Biochemist: The target is Mediator of RNA polymerase II transcription subunit 8, from Sordariales.

Target sequence: MASNHPTQAQPAKDSAQQEEEKLEDALYHLNQLHLQLRRLRSALPRMLEPLNTKQPSPEAMYAAFMQSVDSTTKELGSFRDALGSPETKAIWNRVNASQKRDPKGIKQWRAVDDPFWGDPDRKRMKTE

Starting minibinder: RREAEELAREARSLKDELKEAENEALDKFYKNYGDEDDDAADIYKMFKKTFGKLYDDVDEILEELEEEEERERRRRRRRR

In silico complex, binder last:
């Protein structure tokens, strides 16, 4: 029922500006994925902390471990959801297509040339 | 593009750290409860099952990132 909505999307007025906005959104999204992955790496030692505490029984030790596992599993699930999201897959597809068409002009970009790389508080440019 | 390579490298590090975490958790469990009865064996299985689920999730993530990394490497090699 919601099909046939975008039949004749006219081309953007300035493809260079549109490409720049998409690049900023993609970098922001990849940066968030990067930060989530770093958080997951930090969560592993914390997941083991209950095992460093003496427990009165094996069942008590497992119960404490399962509580920390629940937290880690939720973080891992959030990362999997973000990695498999339509936005992430569109970013990968767009990068691959862009490299195929213009492999030199885009590939000379480096992370140090982007002042927003690694900034978790960066406000997004999109309207929502 | 290099972002896929960085993510894959970090995911591989996560997998290695998860393997070390599993070994450490099992070692600590053994030291505290040793070669006890079937209750300890059941809980040992639950630890391995839990880590197995975590491995499956991490492996799926790593496979996606490694596929993207490999596509980028292939394109770089085909500069001719």
């Amino acid at each position: 029922m919601a099909s046939n909505h975008p039949t004749q999307a006219q081309p953007a007025k300035d493809s260079a500006q549109q490409e720049e906005e998409k690049l900023e959104d993609a970098l922001y999204h990849l940066n968030q994925l990067h930060l989530q992955l770093r958080r997951l790496r930090s969560a592993l030692p914390r997941m083991l902390e209950p095992l460093n505490t003496k427990q009165p029984s094996p069942e008590a030790m497992y119960a404490a471990f399962m509580q920390s596992v629940d937290s880690t599993t939720k973080e891992l699930g959030s990362f999997r959801d973000a990695l498999g999201s339509p936005e992430t897959k569109a970013i990968w597809n767009r990068v691959n297509a862009s490299q195929k068409r213009d492999p030199k002009g885009i590939k000379q970009w480096r992370a140090v040339d982007d002042p927003f790389w690694g900034d978790p508080d960066r406000k997004r440019m999109k309207t929502e | 593009r290099r972002e896929a390579e960085e993510l894959a490298r970090e995911a591989r590090s996560l997998k290695d750290e998860l393997k070390e975490a599993e070994n450490e958790a099992l070692d600590k469990f053994y030291k505290n409860y040793g070669d006890e009865d079937d209750d300890a064996a059941d809980i040992y299985k639950m630890f391995k099952k839990t880590f197995g689920k975590l491995y499956d999730d991490v492996d799926e993530i790593l496979e996606e990132l490694e596929e993207e990394e490999e596509r980028e490497r292939r394109r770089r090699r085909r500069r001719r």

Structural biologist: All the structures and outcomes here are computed predictions, not experimental measurements.

Biochemist: In your view, does F51T push the binder's predicted affinity up or down?

Structural biologist: Down. F51, in the binder's second helix, rests against target M47 and F65. With threonine there, the binder has no reliable placement. A small, polar side chain probably cannot cover that hydrophobic patch.

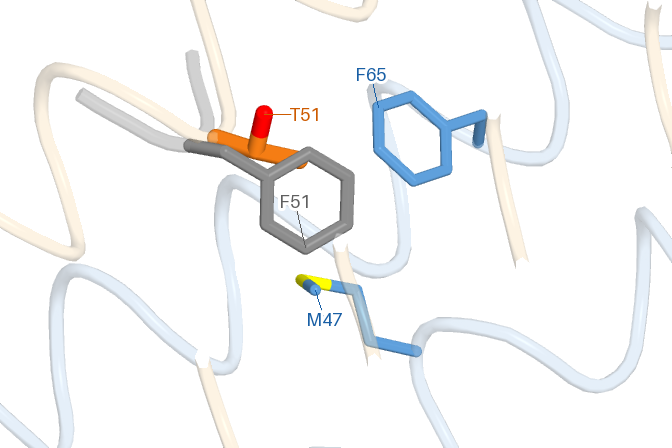
F51T, with the old side chain in gray, the new one in orange, and target M47 and F65 in blue. Only one of the repeated predictions is pictured each time, with dashes for its possible hydrogen bonds; the description keeps to bonds found in a majority of the models.

Biochemist: Does L7G leave binding unchanged?

Structural biologist: No, predicted binding goes down. L7, in the binder's first helix, contacts target H34 and W92, and the complex becomes uncertain without it. Glycine removes that packing and may also loosen the helix.

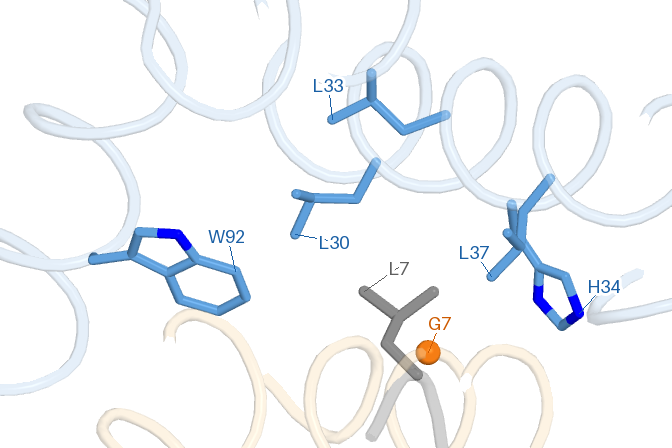
L7G beside target L30, L33, H34, L37 and W92.

Biochemist: Is it correct to say that the F29Y variant outperforms the parent sequence?

Structural biologist: No, it is predicted to underperform. Binder F29 lies against target P58, and the variant cannot be placed with confidence. Tyrosine adds only a hydroxyl, so I suspect that group lacks room or a hydrogen-bond partner.

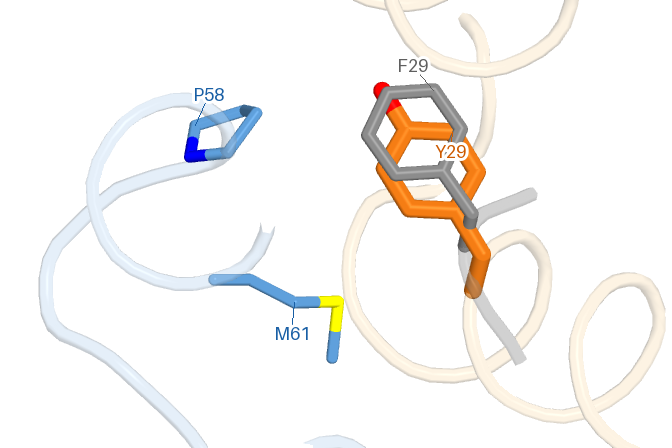
F29Y beside target P58 and M61.

Biochemist: Is the variant with A21V and I43A better, worse or the same?

Structural biologist: Worse in the prediction, with no dependable pose. Binder A21 meets target L48, while binder I43 meets target P58, E59 and Y62. Valine could crowd the first site and alanine could leave a gap at the second, but I cannot separate their effects.

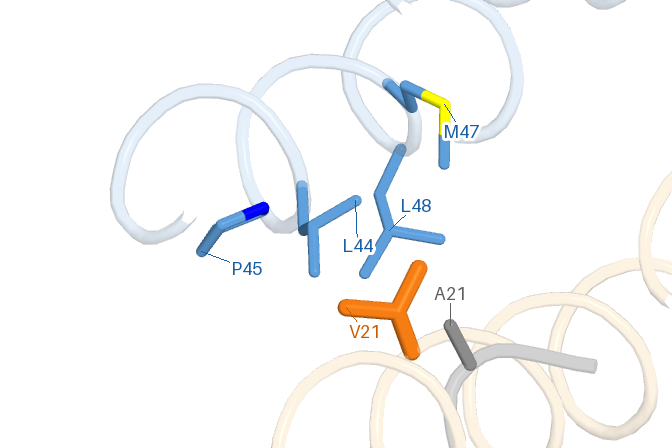
A21V beside target L44, P45, M47 and L48.

Biochemist: Which direction does affinity move with Y33T and F47K?

Structural biologist: Downward, as modelled. Binder Y33 hydrogen-bonds to the backbone of target Q55 and S57, and binder F47 nestles against target L51, Y62 and F65. The variant's pose is unresolved. Threonine may be too short to reach the target loop, and lysine brings charge to a hydrophobic site; either could be responsible.

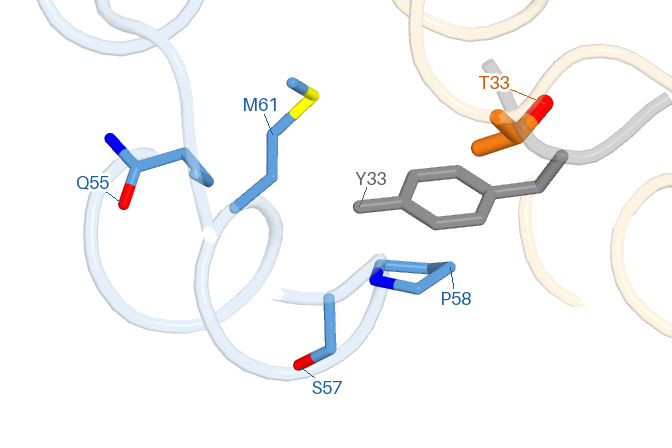
Y33T beside target Q55, S57, P58 and M61.

Biochemist: Would you say Y33F with L65K pushes affinity up or down?

Structural biologist: Down, by prediction, and no convincing complex emerges. Phenylalanine keeps the ring but lacks the hydroxyl for bonding to the target backbone. L65K puts a charged residue where leucine lay against target L83. Either loss might matter.

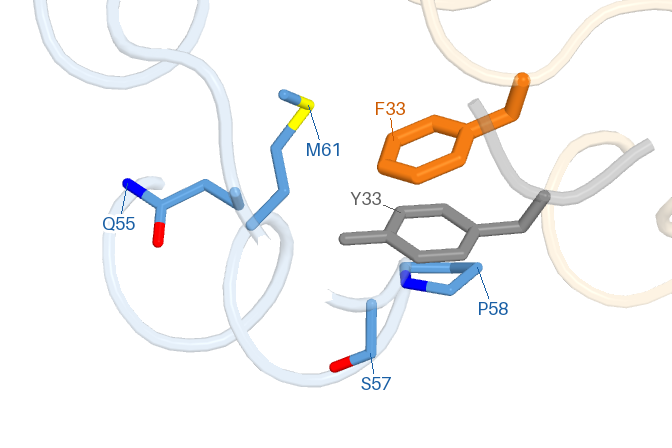
Y33F beside target Q55, S57, P58 and M61.

Biochemist: Do A21I and R75W leave binding unchanged?

Structural biologist: No, computed binding falls, and the binder's position becomes uncertain. Binder A21 sits against target L48, whereas binder R75 only grazes target Q99 and K100. Crowding by isoleucine is plausible, as with valine, though neither is tested alone.

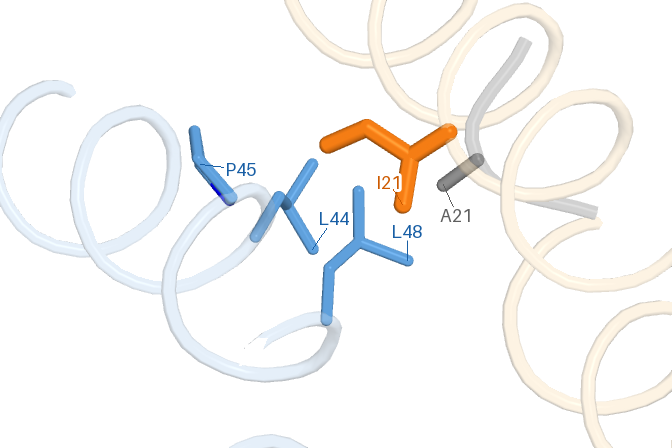
A21I beside target L44, P45 and L48.

Biochemist: Does the variant with E10I and Y33W outperform the parent sequence?

Structural biologist: No, predicted performance is about on par, so neither edit is kept. Binder I10 still touches target H34, L37 and R38 but loses the hydrogen bond to H34. Binder W33 covers target Q55, S57, P58 and M61 without tyrosine's backbone bonds. Elsewhere, target R41 trades a salt bridge with binder E17 for a hydrogen bond with binder S13, and binder V58 leaves target L76. Packing may offset the lost polar contacts.

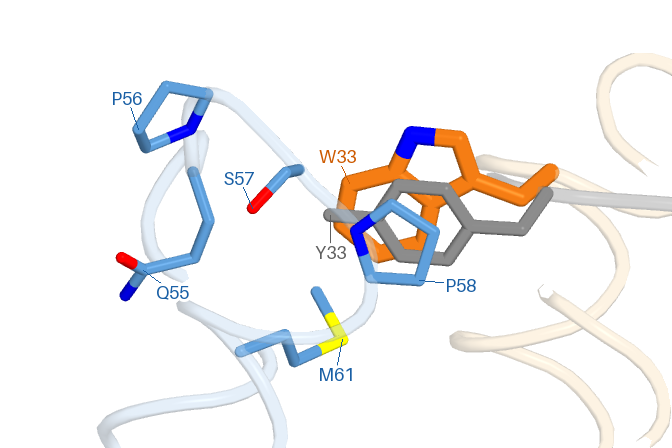
Y33W beside target Q55, P56, S57, P58 and M61.

Biochemist: Is the variant with F51M and E64V better, worse or the same?

Structural biologist: Predicted to be worse, with no trustworthy pose. Methionine is hydrophobic but may not replace the flat ring of binder F51 against target M47 and F65. Binder E64 only brushes target L83, yet valine suits helices less well and could contribute.

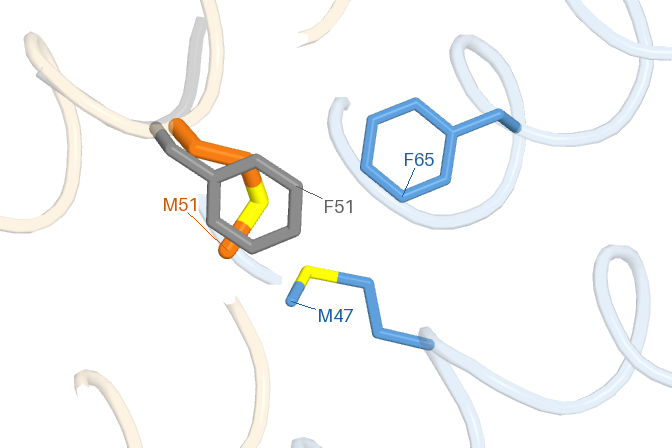
F51M beside target M47 and F65.

Biochemist: Which way does affinity move with E6L and N32Q?

Structural biologist: Upward in the prediction, so both enter the parent sequence. Binder N32 hardly reaches target L51 and M61; the longer glutamine packs against M61 and hydrogen-bonds to the backbone of target Q55. Binder L6, like the glutamate before it, only skims target H34. Binder F29 also gains target M61, while binder E3 loses target W117. The contacts suggest that glutamine's reach helps, but the edits share the credit.

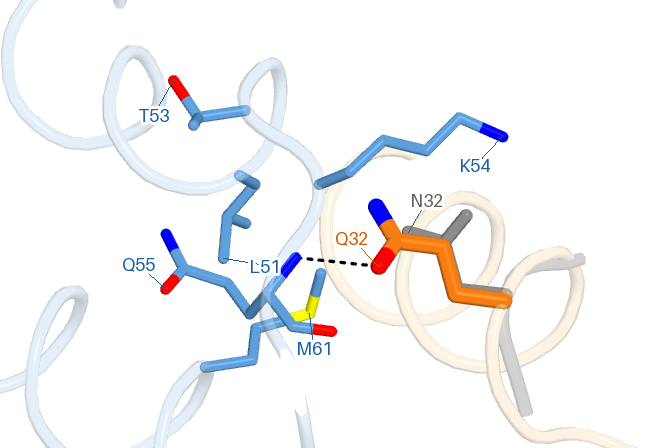
N32Q beside target L51, K54, Q55 and M61.

Biochemist: Do you think F47I pushes affinity up or down?

Structural biologist: Down, as computed. Isoleucine keeps target Y62 and F65 but loses target L51 and M61. Nearby, binder T50 loses its hydrogen bond to target Y62 and its contact with F65. The phenyl ring seems to span a pocket that isoleucine only partly fills.

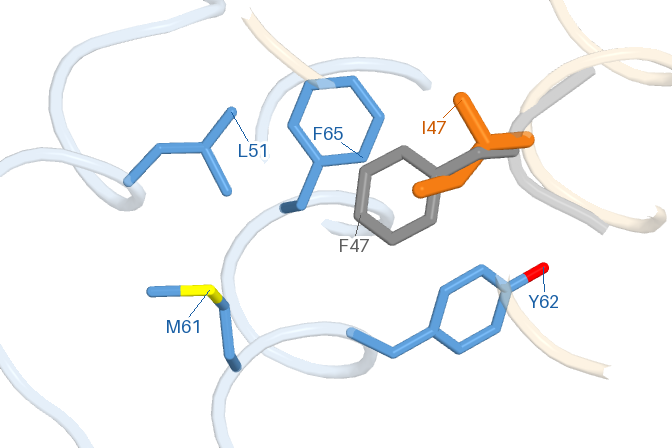
F47I beside target L51, M61, Y62 and F65.

Biochemist: On the current parent sequence, does F29Y leave binding unchanged?

Structural biologist: No, predicted binding drops sharply. Binder F29 now touches both target P58 and M61, and tyrosine again leaves the pose in doubt. A loss in both backgrounds suggests that this nonpolar spot accommodates a hydroxyl poorly.

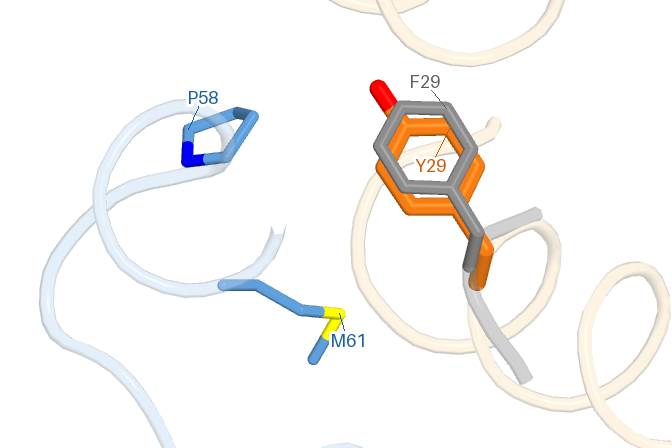
F29Y with target P58 and M61.

Biochemist: Is it fair to say that the A25I variant outperforms the parent sequence?

Structural biologist: No, it is predicted to do far worse. Binder A25 makes only glancing contact with target L48 and L51, but that need not mean spare room. No reliable complex emerges with isoleucine, whose bulk may hold the first helix away from the target.

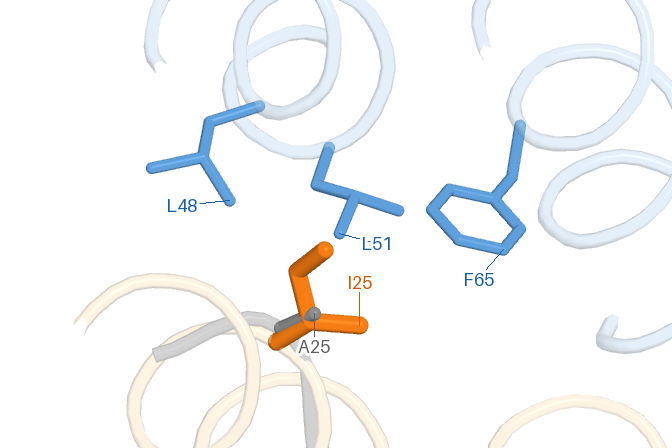
A25I beside target L48, L51 and F65.

Biochemist: Is the variant with L6A and A25G better, worse or the same?

Structural biologist: Worse, as modelled, with an uncertain placement. Both edits trim light contacts: binder L6 with target H34, and binder A25 with target L48 and L51. Glycine may also destabilize the helix, but its effect is not isolated.

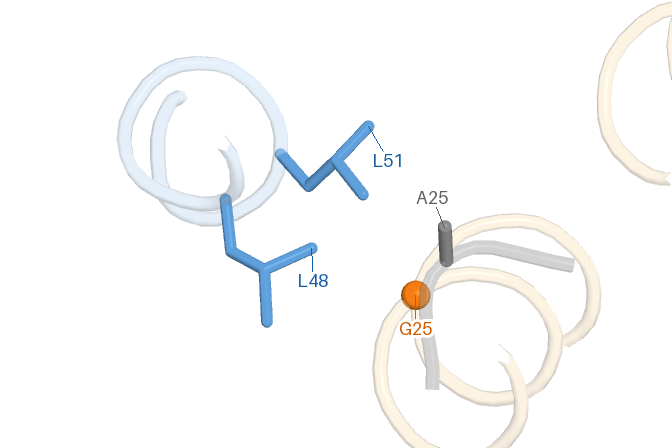
A25G beside target L48 and L51.

Biochemist: Which direction does affinity move with I61V?

Structural biologist: Downward, by prediction. Both side chains reach from the second helix to target F79 and R80, so the contacts do not explain the loss. The smaller valine may fit less snugly.

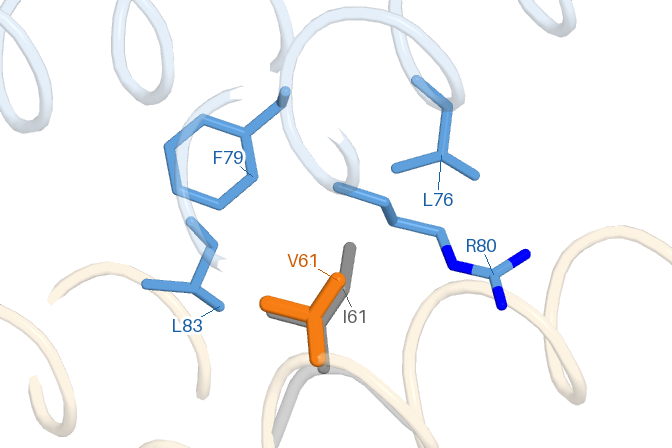
I61V, with the old binder laid onto the new pose, beside target L76, F79, R80 and L83.

Biochemist: I'd welcome your opinion on whether D57I pushes affinity up or down.

Structural biologist: Up, by a large predicted margin, and it joins the parent sequence. Binder D57 forms a salt bridge with target R80. Isoleucine gives that up but still lies against R80 and adds target L76. Binder L54 also gains target T73, and binder E10 gains target R41. Covering leucine and the nonpolar stem of arginine is apparently worth more here than pairing charges.

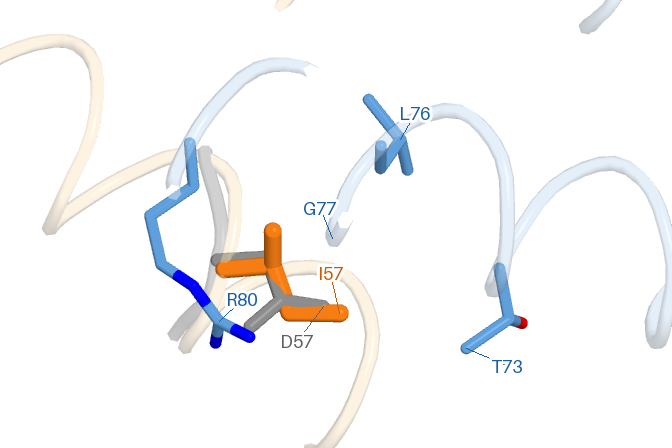
D57I beside target T73, L76, G77 and R80.

Biochemist: Does E3Q leave binding unchanged?

Structural biologist: No, modelled binding goes down. At the start of the first helix, either residue touches target L27 and L30, and binder R75 even gains target K100. Those contacts offer no explanation, though losing the negative charge may matter.

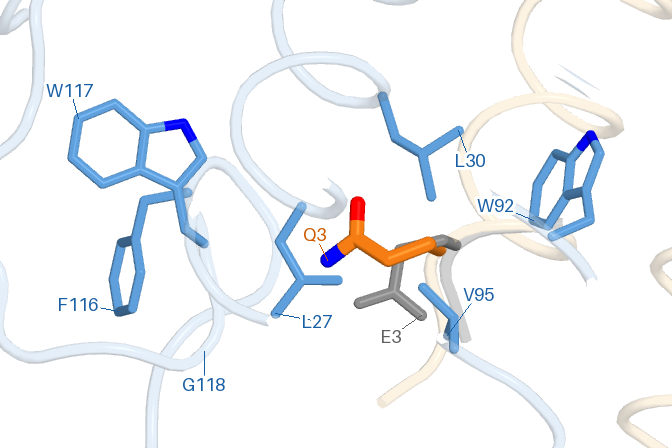
E3Q beside target L27, L30, W92 and W117.

Biochemist: Does the variant with R1S and E3D outperform the parent sequence?

Structural biologist: Yes, it is predicted to, and both edits are kept. Binder D3 retains target L30, exchanges L27 for W92, hydrogen-bonds to target H34 and forms a salt bridge with target R110. Binder S1 settles against target Q99, which arginine scarcely reached. Meanwhile binder E10 loses target H34, and binder S13 loses target R41. The shorter acid seems to place its charge better, though serine may contribute too.

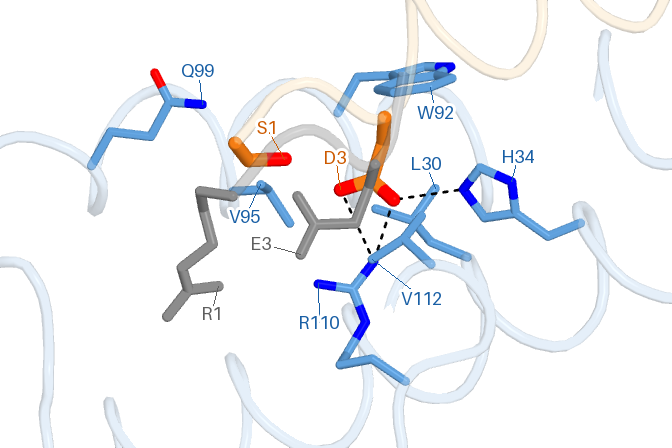
E3D and R1S beside target L30, H34, W92, Q99 and R110.

Biochemist: Is the A21S variant better, worse or the same?

Structural biologist: About the same in predicted binding, so alanine stays. Serine preserves the contact with target L48, suggesting that a little polarity is acceptable if the side chain remains small.

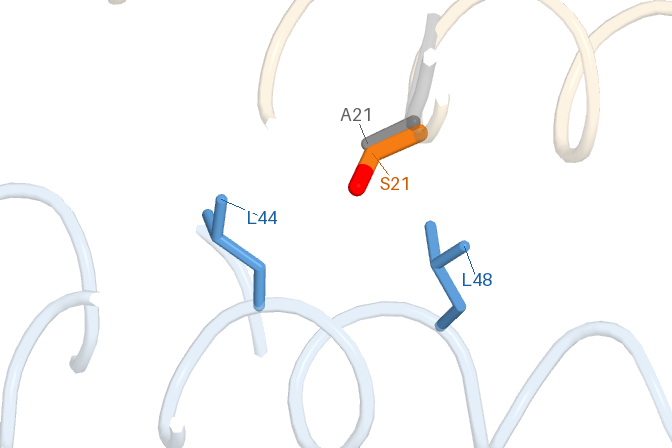
A21S beside target L44 and L48.

Biochemist: Which design is best overall?

Structural biologist: The one carrying R1S, E3D, E6L, N32Q and D57I. Its predicted binding is far better than the starting design's, and its interface is modelled with confidence.

Final sequence: SRDAELLAREARSLKDELKEAENEALDKFYKQYGDEDDDAADIYKMFKKTFGKLYDIVDEILEELEEEEERERRRRRRRR

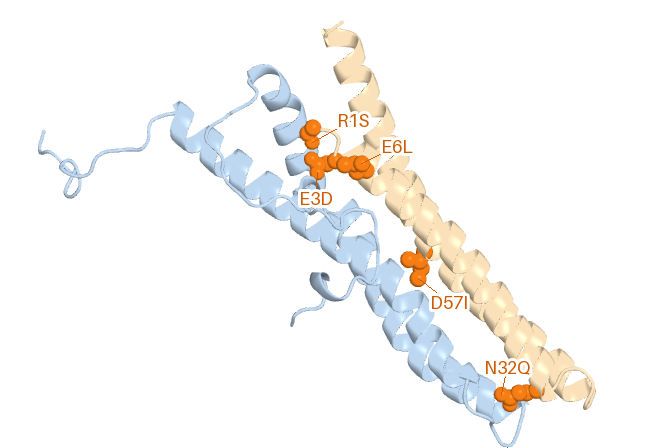
The whole final complex, with the target pale blue, the binder pale orange and side chains that differ from the start as orange spheres.

Biochemist: So what does this target want from a binder?

Structural biologist: The predictions favor a closely fitted hydrophobic face along both helices. That means phenylalanine at binder positions 29, 47 and 51, covering the patch formed by target M47, L51, P58, M61, Y62 and F65. It also means binder L7 against target H34 and W92, and isoleucines at binder 57 and 61 against target L76, F79 and R80. Binder positions 21 and 25, facing target L48, appear to need small residues: alanine or serine at 21, and alanine at 25.

Toward the ends of that face, the predictions favor polar groups with suitable reach. Binder D3 meets target H34 and R110, and binder Q32 lies on target M61, although each arrives with a companion edit and glutamine's backbone bond is absent from the final model. Binder position 33 seems to suit a large aromatic, with tyrosine bonding to the target loop and tryptophan tolerated in a paired edit.

They argue against shrinking the hydrophobic anchors, adding a hydroxyl at binder 29, adding bulk at 25 and probably 21, or neutralizing the acid at 3. Nor is every salt bridge worth keeping: at binder 57, they strongly favor hydrophobic packing instead.